User: This target's binding face is a chemical patchwork: tyrosines and a few greasy side chains lie among lysines, arginines and acidic residues. A binder has to cover the greasy parts without stranding any charges. The target is a leucine-rich repeat protein from Perkinsela sp. CCAP 1560/4, and the binder is a 78-residue helical minibinder.
Target sequence: MDQPGRLPQRMRYLNVLKNELSGYLNLARLPDTLKYFMAGKNQFSGSVHFTRLPAVLKILELSCNQLSGPLDLTRLPSSLSTLCLNKNSFSGTVDLSQLPQGLEQLYFSNNALSGEAFISDTFFDRVKVRDTNIIKRHMG
Starting binder: MSDEEIDIFMKLLAKAVKEIFDEFDVDFDVLYDLMEELEKEMLKIVEKAKNNEELKRKFEEVAEEKVKEFKEKVRKRQ

The predicted pose of the binder on its target:
Amino acid sequence: MDQPGRLPQRMRYLNVLKNELSGYLNLARLPDTLKYFMAGKNQFSGSVHFTRLPAVLKILELSCNQLSGPLDLTRLPSSLSTLCLNKNSFSGTVDLSQLPQGLEQLYFSNNALSGEAFISDTFFDRVKVRDTNIIKRHMG
Amino acid sequence: MSDEEIDIFMKLLAKAVKEIFDEFDVDFDVLYDLMEELEKEMLKIVEKAKNNEELKRKFEEVAEEKVKEFKEKVRKRQ
Repeated sequence: MDQPGRLPQRMRYLNVLKNELSGYLNLARLPDTLKYFMAGKNQFSGSVHFTRLPAVLKILELSCNQLSGPLDLTRLPSSLSTLCLNKNSFSGTVDLSQLPQGLEQLYFSNNALSGEAFISDTFFDRVKVRDTNIIKRHMG
Repeated sequence: MSDEEIDIFMKLLAKAVKEIFDEFDVDFDVLYDLMEELEKEMLKIVEKAKNNEELKRKFEEVAEEKVKEFKEKVRKRQ
């Protein structure tokens, strides 16, 4: 299933893990009801926009793909609790100053991200940056 | 699975993933087998459980067992 935006509008859970799916991933087309989207370990490529996610989304798992480009994490939905972006080719710097208060885990290890990321004490241990060039700094 | 069963499964799955990453520096790739195993166990429990309270309790027990087994495998590789 290469185009999740064609899914039924009442869908709450979509799991396409480990399916060798490829092409561009358009998250703006996800159903507004979607709470859980698992698309890791595929061959999705290109850039991804995180600024139009479903408002009720709780878990987004996109690790182990070939996704690239910058990360804009400044407009994540307030419901989001887990974001997994490990093992992709995301690059550039990342602004972690506007994370939703309910975010419990943010993973983006094994990417080409770099620069300083200023993280509040609340989120400092929740952000995993292993195998990136990011330097975590306490906000303040 | 129903919407409520999916919510229970996903919350407990996220907890298991967090527990592993809090303790180990593992490649995310190794977690997909655990995630598939936990989904299979959840489906078996859904068939037998009388209500969501029993389903949550039984899955928590199985998840703790599978996470413990996974941690032991990771420790042996270190």
How should I read the outcomes?

Advisor: As computation throughout: the structures and every verdict on binding come from models, and nothing here was measured. In the starting model, the binder's helices 1 and 2 and the loop joining them make the contacts, while helix 3 stays clear of the target.

User: The first trial combines I6L, A14R and F21I, all on helix 1. Ile6 packs against target Tyr13 and Tyr36, Ala14 only grazes target Ile59, and Phe21 lies on target Tyr107. If these mutations were made, would you call the result a stronger or weaker binder?

Advisor: Far weaker, by prediction, so the start remains the running best. The model no longer places the binder with confidence, so there are no new contacts to read. One possible reason is A14R, which puts a large charged side chain where a tiny one sat, but the trial can't separate the three.

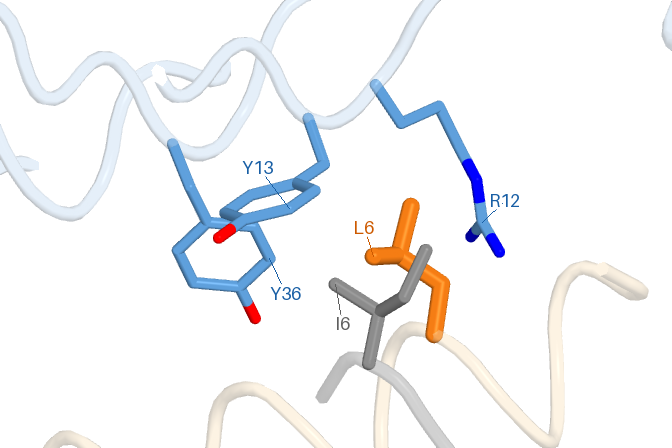
Close-up of I6L with target Arg12, Tyr13 and Tyr36; the old side chain is gray, the new one orange and the target's residues blue. Each close-up shows one of several predicted models, with close polar atoms joined by dashes; some don't hold up in repeat predictions, and the text doesn't count them.

User: Next, F28W and V46A, both on helix 2. Phe28 packs against target Glu61, Ser63, Cys84 and Asn86; Val46 has no steady contact. Can this variant out-bind the running best?

Advisor: No, it is predicted to fall short, and the start stays. Again there is no trustworthy pose. Tryptophan's extra bulk may be hard to fit among these mostly polar neighbors, though V46A came along too.

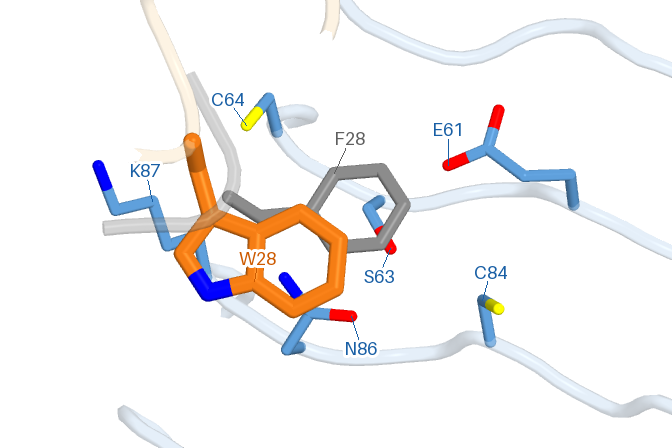
Close-up of F28W with target Glu61, Ser63, Cys64, Cys84, Asn86 and Lys87.

User: Now F21R, F28E and N52D. Phe21 and Phe28 touch what they did before, and Asn52, in the loop after helix 2, touches nothing. How does the trio look for binding?

Advisor: Very promising: binding is predicted to improve greatly, and all three mutations carry forward. Arg21 keeps the packing on target Tyr107 and adds a salt bridge with target Glu61. Glu28 pairs with target Lys87 and packs on it and Cys64. Opposite charges now meet at both positions, a likely reason for the gain. Asp52 still touches nothing.

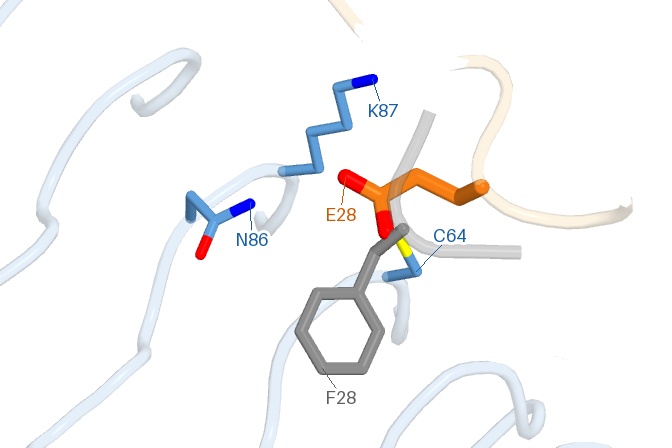
Close-up of F28E with target Cys64, Asn86 and Lys87, the old binder laid onto the new pose.

User: On that new running best, take D3Y, R21Q and E28D. Asp3, near the start of helix 1, forms a salt bridge with target Arg12; Arg21 and Glu28 have the contacts you just described. Would the variant be preferred for engaging the target?

Advisor: No, the running best is predicted to bind far better. Tyr3 still packs on target Arg12 and Gln21 on target Tyr107, but neither can form a salt bridge, which may be the main cost. Asp28 keeps its pairing with target Lys87.

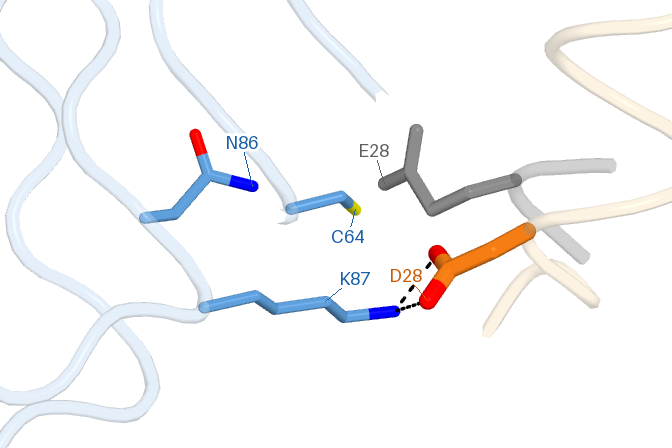
Close-up of E28D with target Cys64, Asn86 and Lys87.

User: Then I6L again, this time with Y32F. Ile6 packs on target Tyr13 and Tyr36. Tyr32, on helix 2, packs across target Leu17, Lys18, Gly40, Lys41 and Glu61, and hydrogen-bonds to Glu61. Stronger or weaker?

Advisor: Stronger, the models predict, and both mutations carry forward. Leu6 holds the same two tyrosines. Phe32 keeps all of the packing and gives up only the hydrogen bond, so the aromatic ring probably matters more here than the hydroxyl. Neither mutation was tested alone.

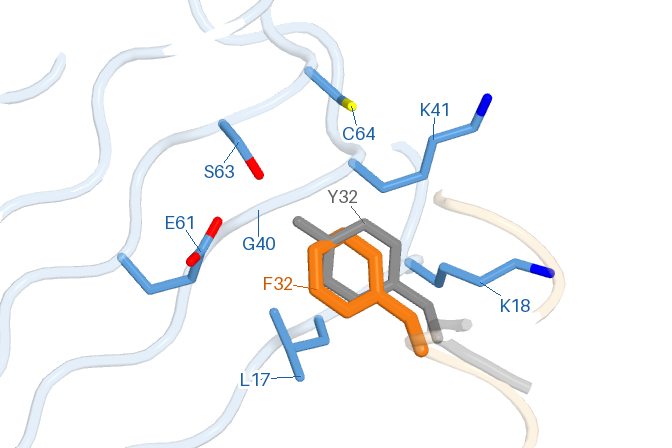
Close-up of Y32F with target Leu17, Lys18, Gly40, Lys41, Glu61, Ser63 and Cys64.

User: Consider L6M, E28D and D33L. Leu6 sits on target Tyr13 and Tyr36, Glu28 pairs with target Lys87 and hydrogen-bonds to Asn86, and Asp33, on helix 2, forms a salt bridge with target Lys18. Can this variant out-bind the running best?

Advisor: No, it is predicted to fall far short, and the pose shifts. Met6 keeps its tyrosine contacts. Asp28 keeps the hydrogen bond but loses the salt bridge, and Leu33 touches nothing steadily. Greasy leucine cannot pair with a lysine, which probably contributes.

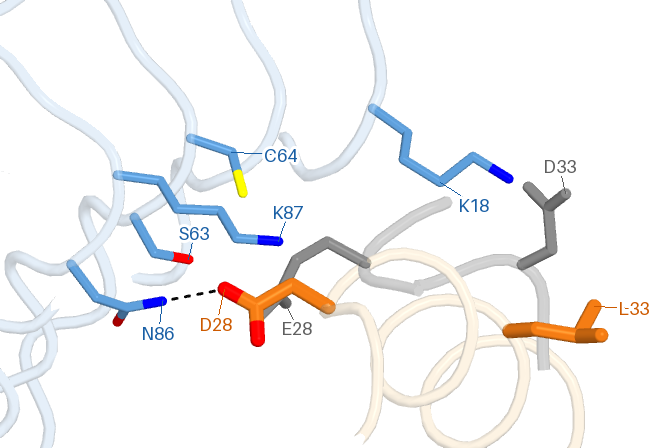
Close-up of E28D and D33L with target Lys18, Ser63, Cys64, Asn86 and Lys87.

User: How do F32R and K40A look? Phe32 has the broad packing described above; Lys40, also on helix 2, has no steady contact.

Advisor: Poor: binding is predicted to deteriorate badly, with no reliable pose. Arg32 would bring positive charge toward target Lys18 and Lys41, so repulsion is a plausible cause.

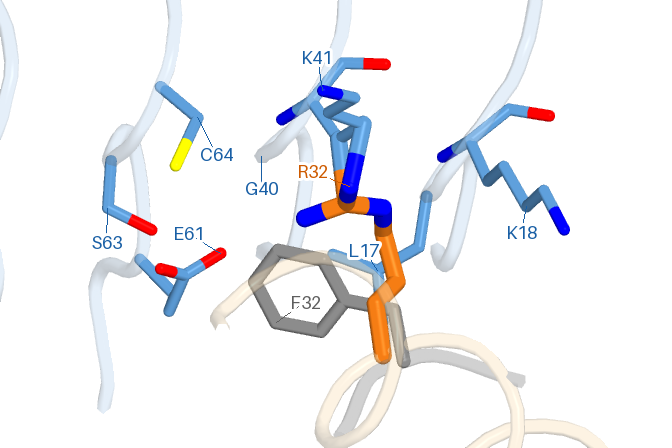
Close-up of F32R with target Leu17, Lys18, Gly40, Lys41, Glu61, Ser63 and Cys64.

User: A16G and E36N change two residues, on helices 1 and 2, that have no steady contact in the running best. Would the variant be preferred?

Advisor: Yes, it is predicted to bind better, and both mutations carry forward. Asn36 gains a hydrogen bond to target Asn15, while Gly16 still touches nothing. Binder Met10 and Met35 now also pack on target Met38. The new polar contact may help, but the trial doesn't isolate it.

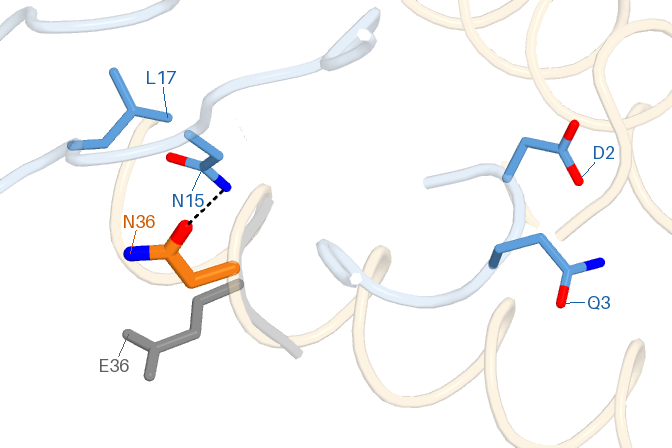
Close-up of E36N with target Asp2, Gln3, Asn15 and Leu17.

User: Now K18D, D25G and E39S. Lys18, on helix 1, packs on target Gln105. Asp25, in the loop, pairs with target Lys87 but sits near the like-charged Asp131. Glu39, on helix 2, packs on and hydrogen-bonds to target Tyr13 and Asn15. Stronger or weaker?

Advisor: Neither; it is predicted to be comparable, so the running best stays. Asp18 keeps target Gln105 and adds a hydrogen bond to Tyr107. Gly25 loses its contact, and Ser39 hardly reaches the target. Gains and losses may roughly cancel.

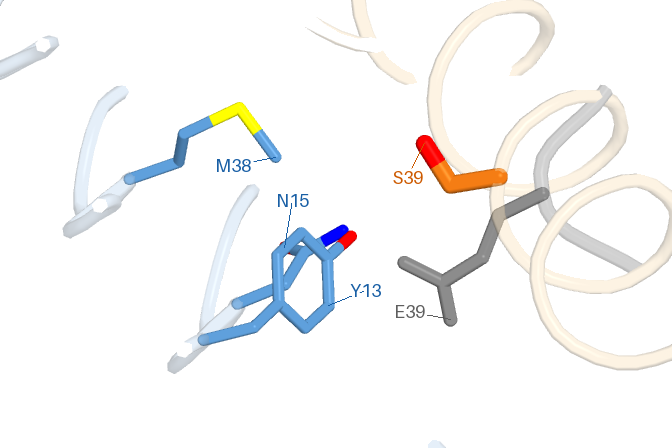
Close-up of E39S with target Tyr13, Asn15 and Met38.

User: Can D7H, F32V and M35G together out-bind the running best? Asp7, on helix 1, forms a salt bridge with target Lys35 and a hydrogen bond to Tyr36. Phe32 packs broadly, and Met35 covers target Leu17 and Met38.

Advisor: No, the prediction puts it far behind. His7 only brushes target Tyr36 and Lys58, Val32 keeps just Leu17 and Lys41, and Gly35 touches nothing. Lost greasy surface on helix 2 is a likely contributor, alongside the lost salt bridge.

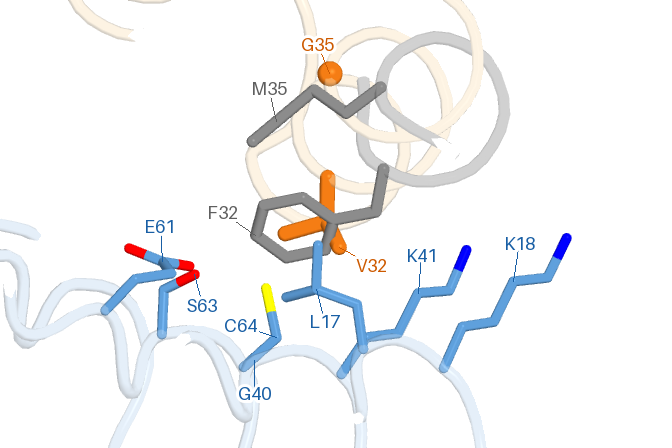
Close-up of F32V and M35G with target Leu17, Lys18, Gly40, Lys41, Glu61, Ser63 and Cys64.

User: How does the pair D7Y and K18Y look? Asp7 holds target Lys35 and Tyr36, and Lys18 lies on target Gln105.

Advisor: Poor, with binding predicted to be far weaker. The pose shifts: Tyr7 packs on target Tyr36 and Lys58, Tyr18 on Tyr107 and Lys128, and binder Arg21 loses its salt bridge with target Glu61. Tyr7 has no negative charge to offer target Lys35, a probable part of the loss.

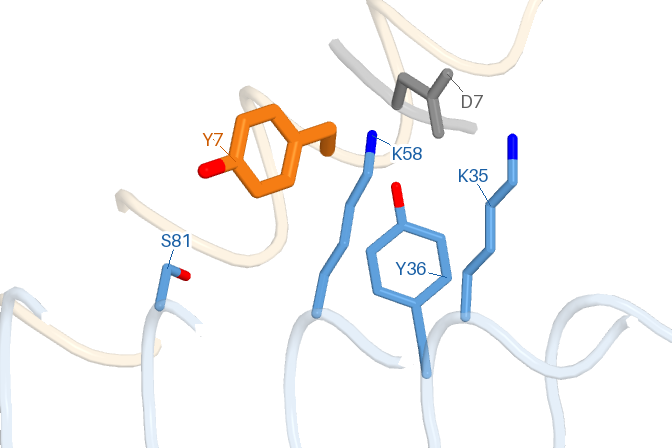
Close-up of D7Y with target Lys35, Tyr36, Lys58 and Ser81.

User: Would D7Q with E39F be preferred? Asp7 has the same contacts, and Glu39 packs on and hydrogen-bonds to target Tyr13 and Asn15.

Advisor: No, the running best is predicted to bind far better. Gln7 barely meets target Tyr36 and Lys58. Phe39 packs on target Tyr13 and Met38 but gives up both hydrogen bonds, and the pose shifts. Both replacements remove a negative charge, and Gln7, though polar, can't replace the salt bridge.

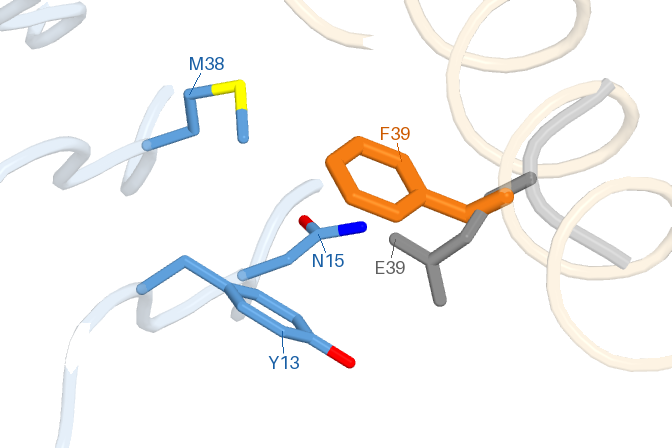
Close-up of E39F with target Tyr13, Asn15 and Met38.

User: If R21K and V26A were made, would the binder be stronger or weaker? Arg21 pairs with target Glu61, hydrogen-bonds to Ser63 and packs on Tyr107. Val26, in the loop, gives a backbone hydrogen bond to target Lys87.

Advisor: Far weaker, by prediction. Lys21 keeps only the packing on target Tyr107, and Ala26 loses the backbone contact. Positive charge alone apparently doesn't secure arginine's contacts in this model, though V26A may share the blame.

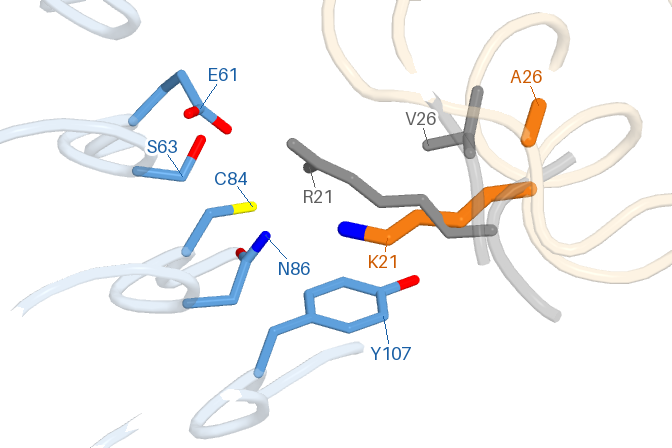
Close-up of R21K and V26A with target Glu61, Ser63, Cys84, Asn86 and Tyr107.

User: Can E39D with R57K do better? Glu39 touches target Tyr13 and Asn15; Arg57, on helix 3, touches nothing.

Advisor: No, it is predicted to be weaker. Asp39 keeps both hydrogen bonds and loses only its packing on target Asn15. Elsewhere, Arg21 loses its hydrogen bond to target Ser63. The shorter acid may fit less well, but these contacts don't fully explain the drop.

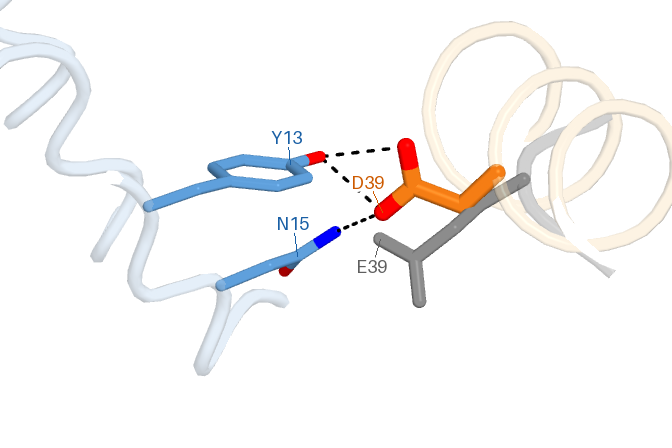
Close-up of E39D with target Tyr13 and Asn15.

User: And E39D with V46G and E64K? Val46, on helix 2, and Glu64, on helix 3, have no steady contact.

Advisor: Also poor; binding is predicted to weaken. Asp39 behaves as before, and Gly46 and Lys64 touch nothing. Binder Asp22 loses its salt bridge with target Lys128. Why that happens isn't clear from the contacts.

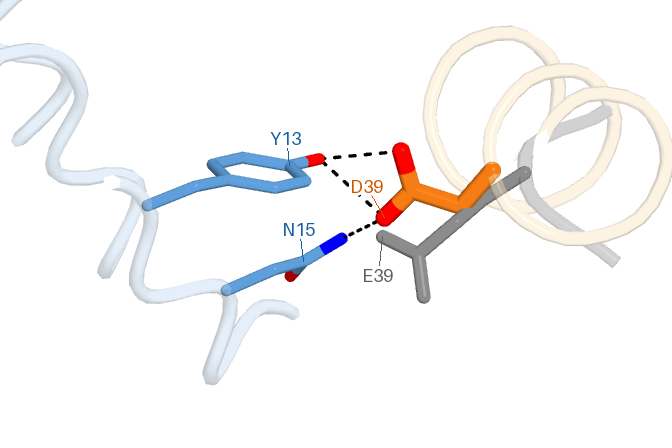
Close-up of E39D with target Tyr13 and Asn15, from the trial with V46G and E64K.

User: Would R21Y with E39N be preferred over the running best? The old residues hold target Glu61, Ser63 and Tyr107 at one position, Tyr13 and Asn15 at the other.

Advisor: No, the running best is predicted to bind far better, and the variant has no dependable pose. Tyr21 cannot form a salt bridge with target Glu61, and Asn39 lacks glutamate's charge. Either could contribute.

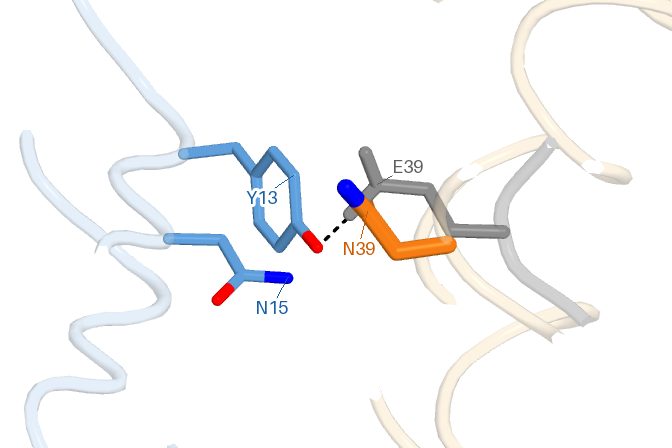
Close-up of E39N with target Tyr13 and Asn15.

User: Try E28V and N36E. Glu28 pairs with target Lys87, packs on it and Cys64, and hydrogen-bonds to Asn86; Asn36 hydrogen-bonds to target Asn15. Stronger or weaker?

Advisor: Far weaker, the models predict. Val28 still packs on target Cys64 and Lys87 but loses both polar contacts, as an uncharged, greasy side chain would. Glu36 swaps target Asn15 for a salt bridge with Lys18, which evidently doesn't compensate.

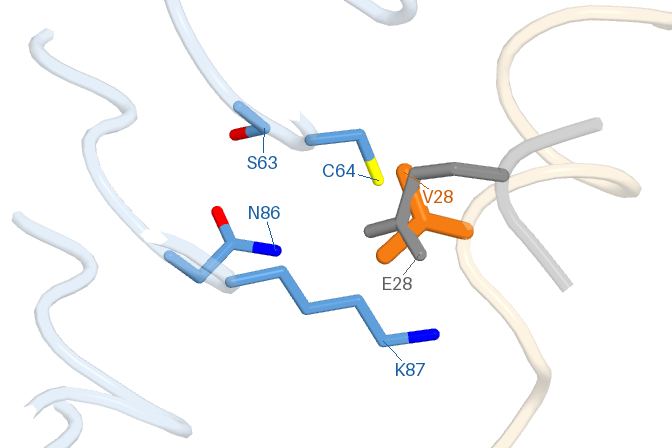
Close-up of E28V with target Ser63, Cys64, Asn86 and Lys87.

User: Can M10W with K18Y out-bind the running best? Met10, on helix 1, packs on target Tyr13, Tyr36, Met38 and Ile59; Lys18 lies on target Gln105.

Advisor: No, it is predicted to fall far short. Trp10 loses target Ile59. Tyr18 hydrogen-bonds to target Glu61 and packs on Thr82 and Cys84, while Arg21 loses its hydrogen bond to Ser63. Tryptophan's bulk may suit this spot less than flexible methionine.

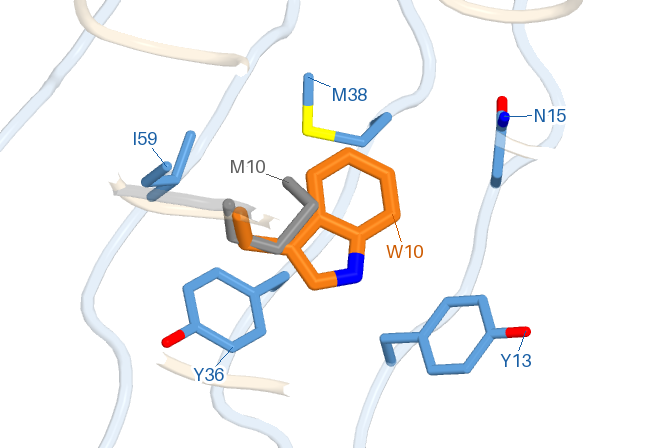
Close-up of M10W with target Tyr13, Asn15, Tyr36, Met38 and Ile59.

User: Which design is the overall best, then?

Advisor: The one carrying F21R, F28E, N52D, I6L, Y32F, A16G and E36N, predicted to bind far better than the start.
Overall best binder: MSDEELDIFMKLLAKGVKEIRDEFDVDEDVLFDLMNELEKEMLKIVEKAKNDEELKRKFEEVAEEKVKEFKEKVRKRQ

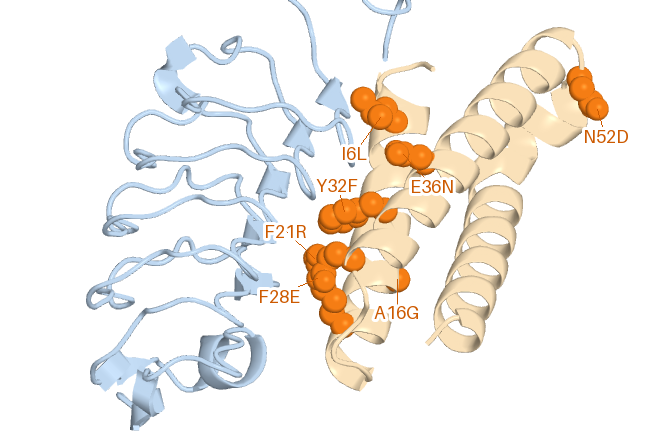
The whole final complex, target pale blue and binder pale orange, with side chains that differ from the start as orange spheres.

User: So what does this target want from a binder?

Advisor: The predictions favor a greasy center ringed by matched charges. On the binder, Leu6 and Met10 cover target Tyr13 and Tyr36, and Phe32 and Met35 cover the area around Leu17. Position 32 wants an aromatic ring: arginine and valine both appear in far weaker designs.

Around that center, acids suit the target's basic residues: Asp3 for Arg12, Asp7 for Lys35, Glu28 for Lys87 and Asp33 for Lys18. Every replacement tried at position 7 sits in a far weaker design. Arg21 answers target Glu61, and neither lysine, glutamine nor tyrosine holds up there. Asn36 suits target Asn15.

Glu39 looks useful but less certain, since serine came out comparable in one combination. Position 18 tolerates aspartate in that same combination, while tyrosine appears only in far weaker ones.

What the predictions advise against is uncharged side chains opposite the target's lysines, positive charge beside Lys18 and Lys41, and extra bulk at positions 10 and 28. Because mutations were always combined, these are leanings rather than isolated effects.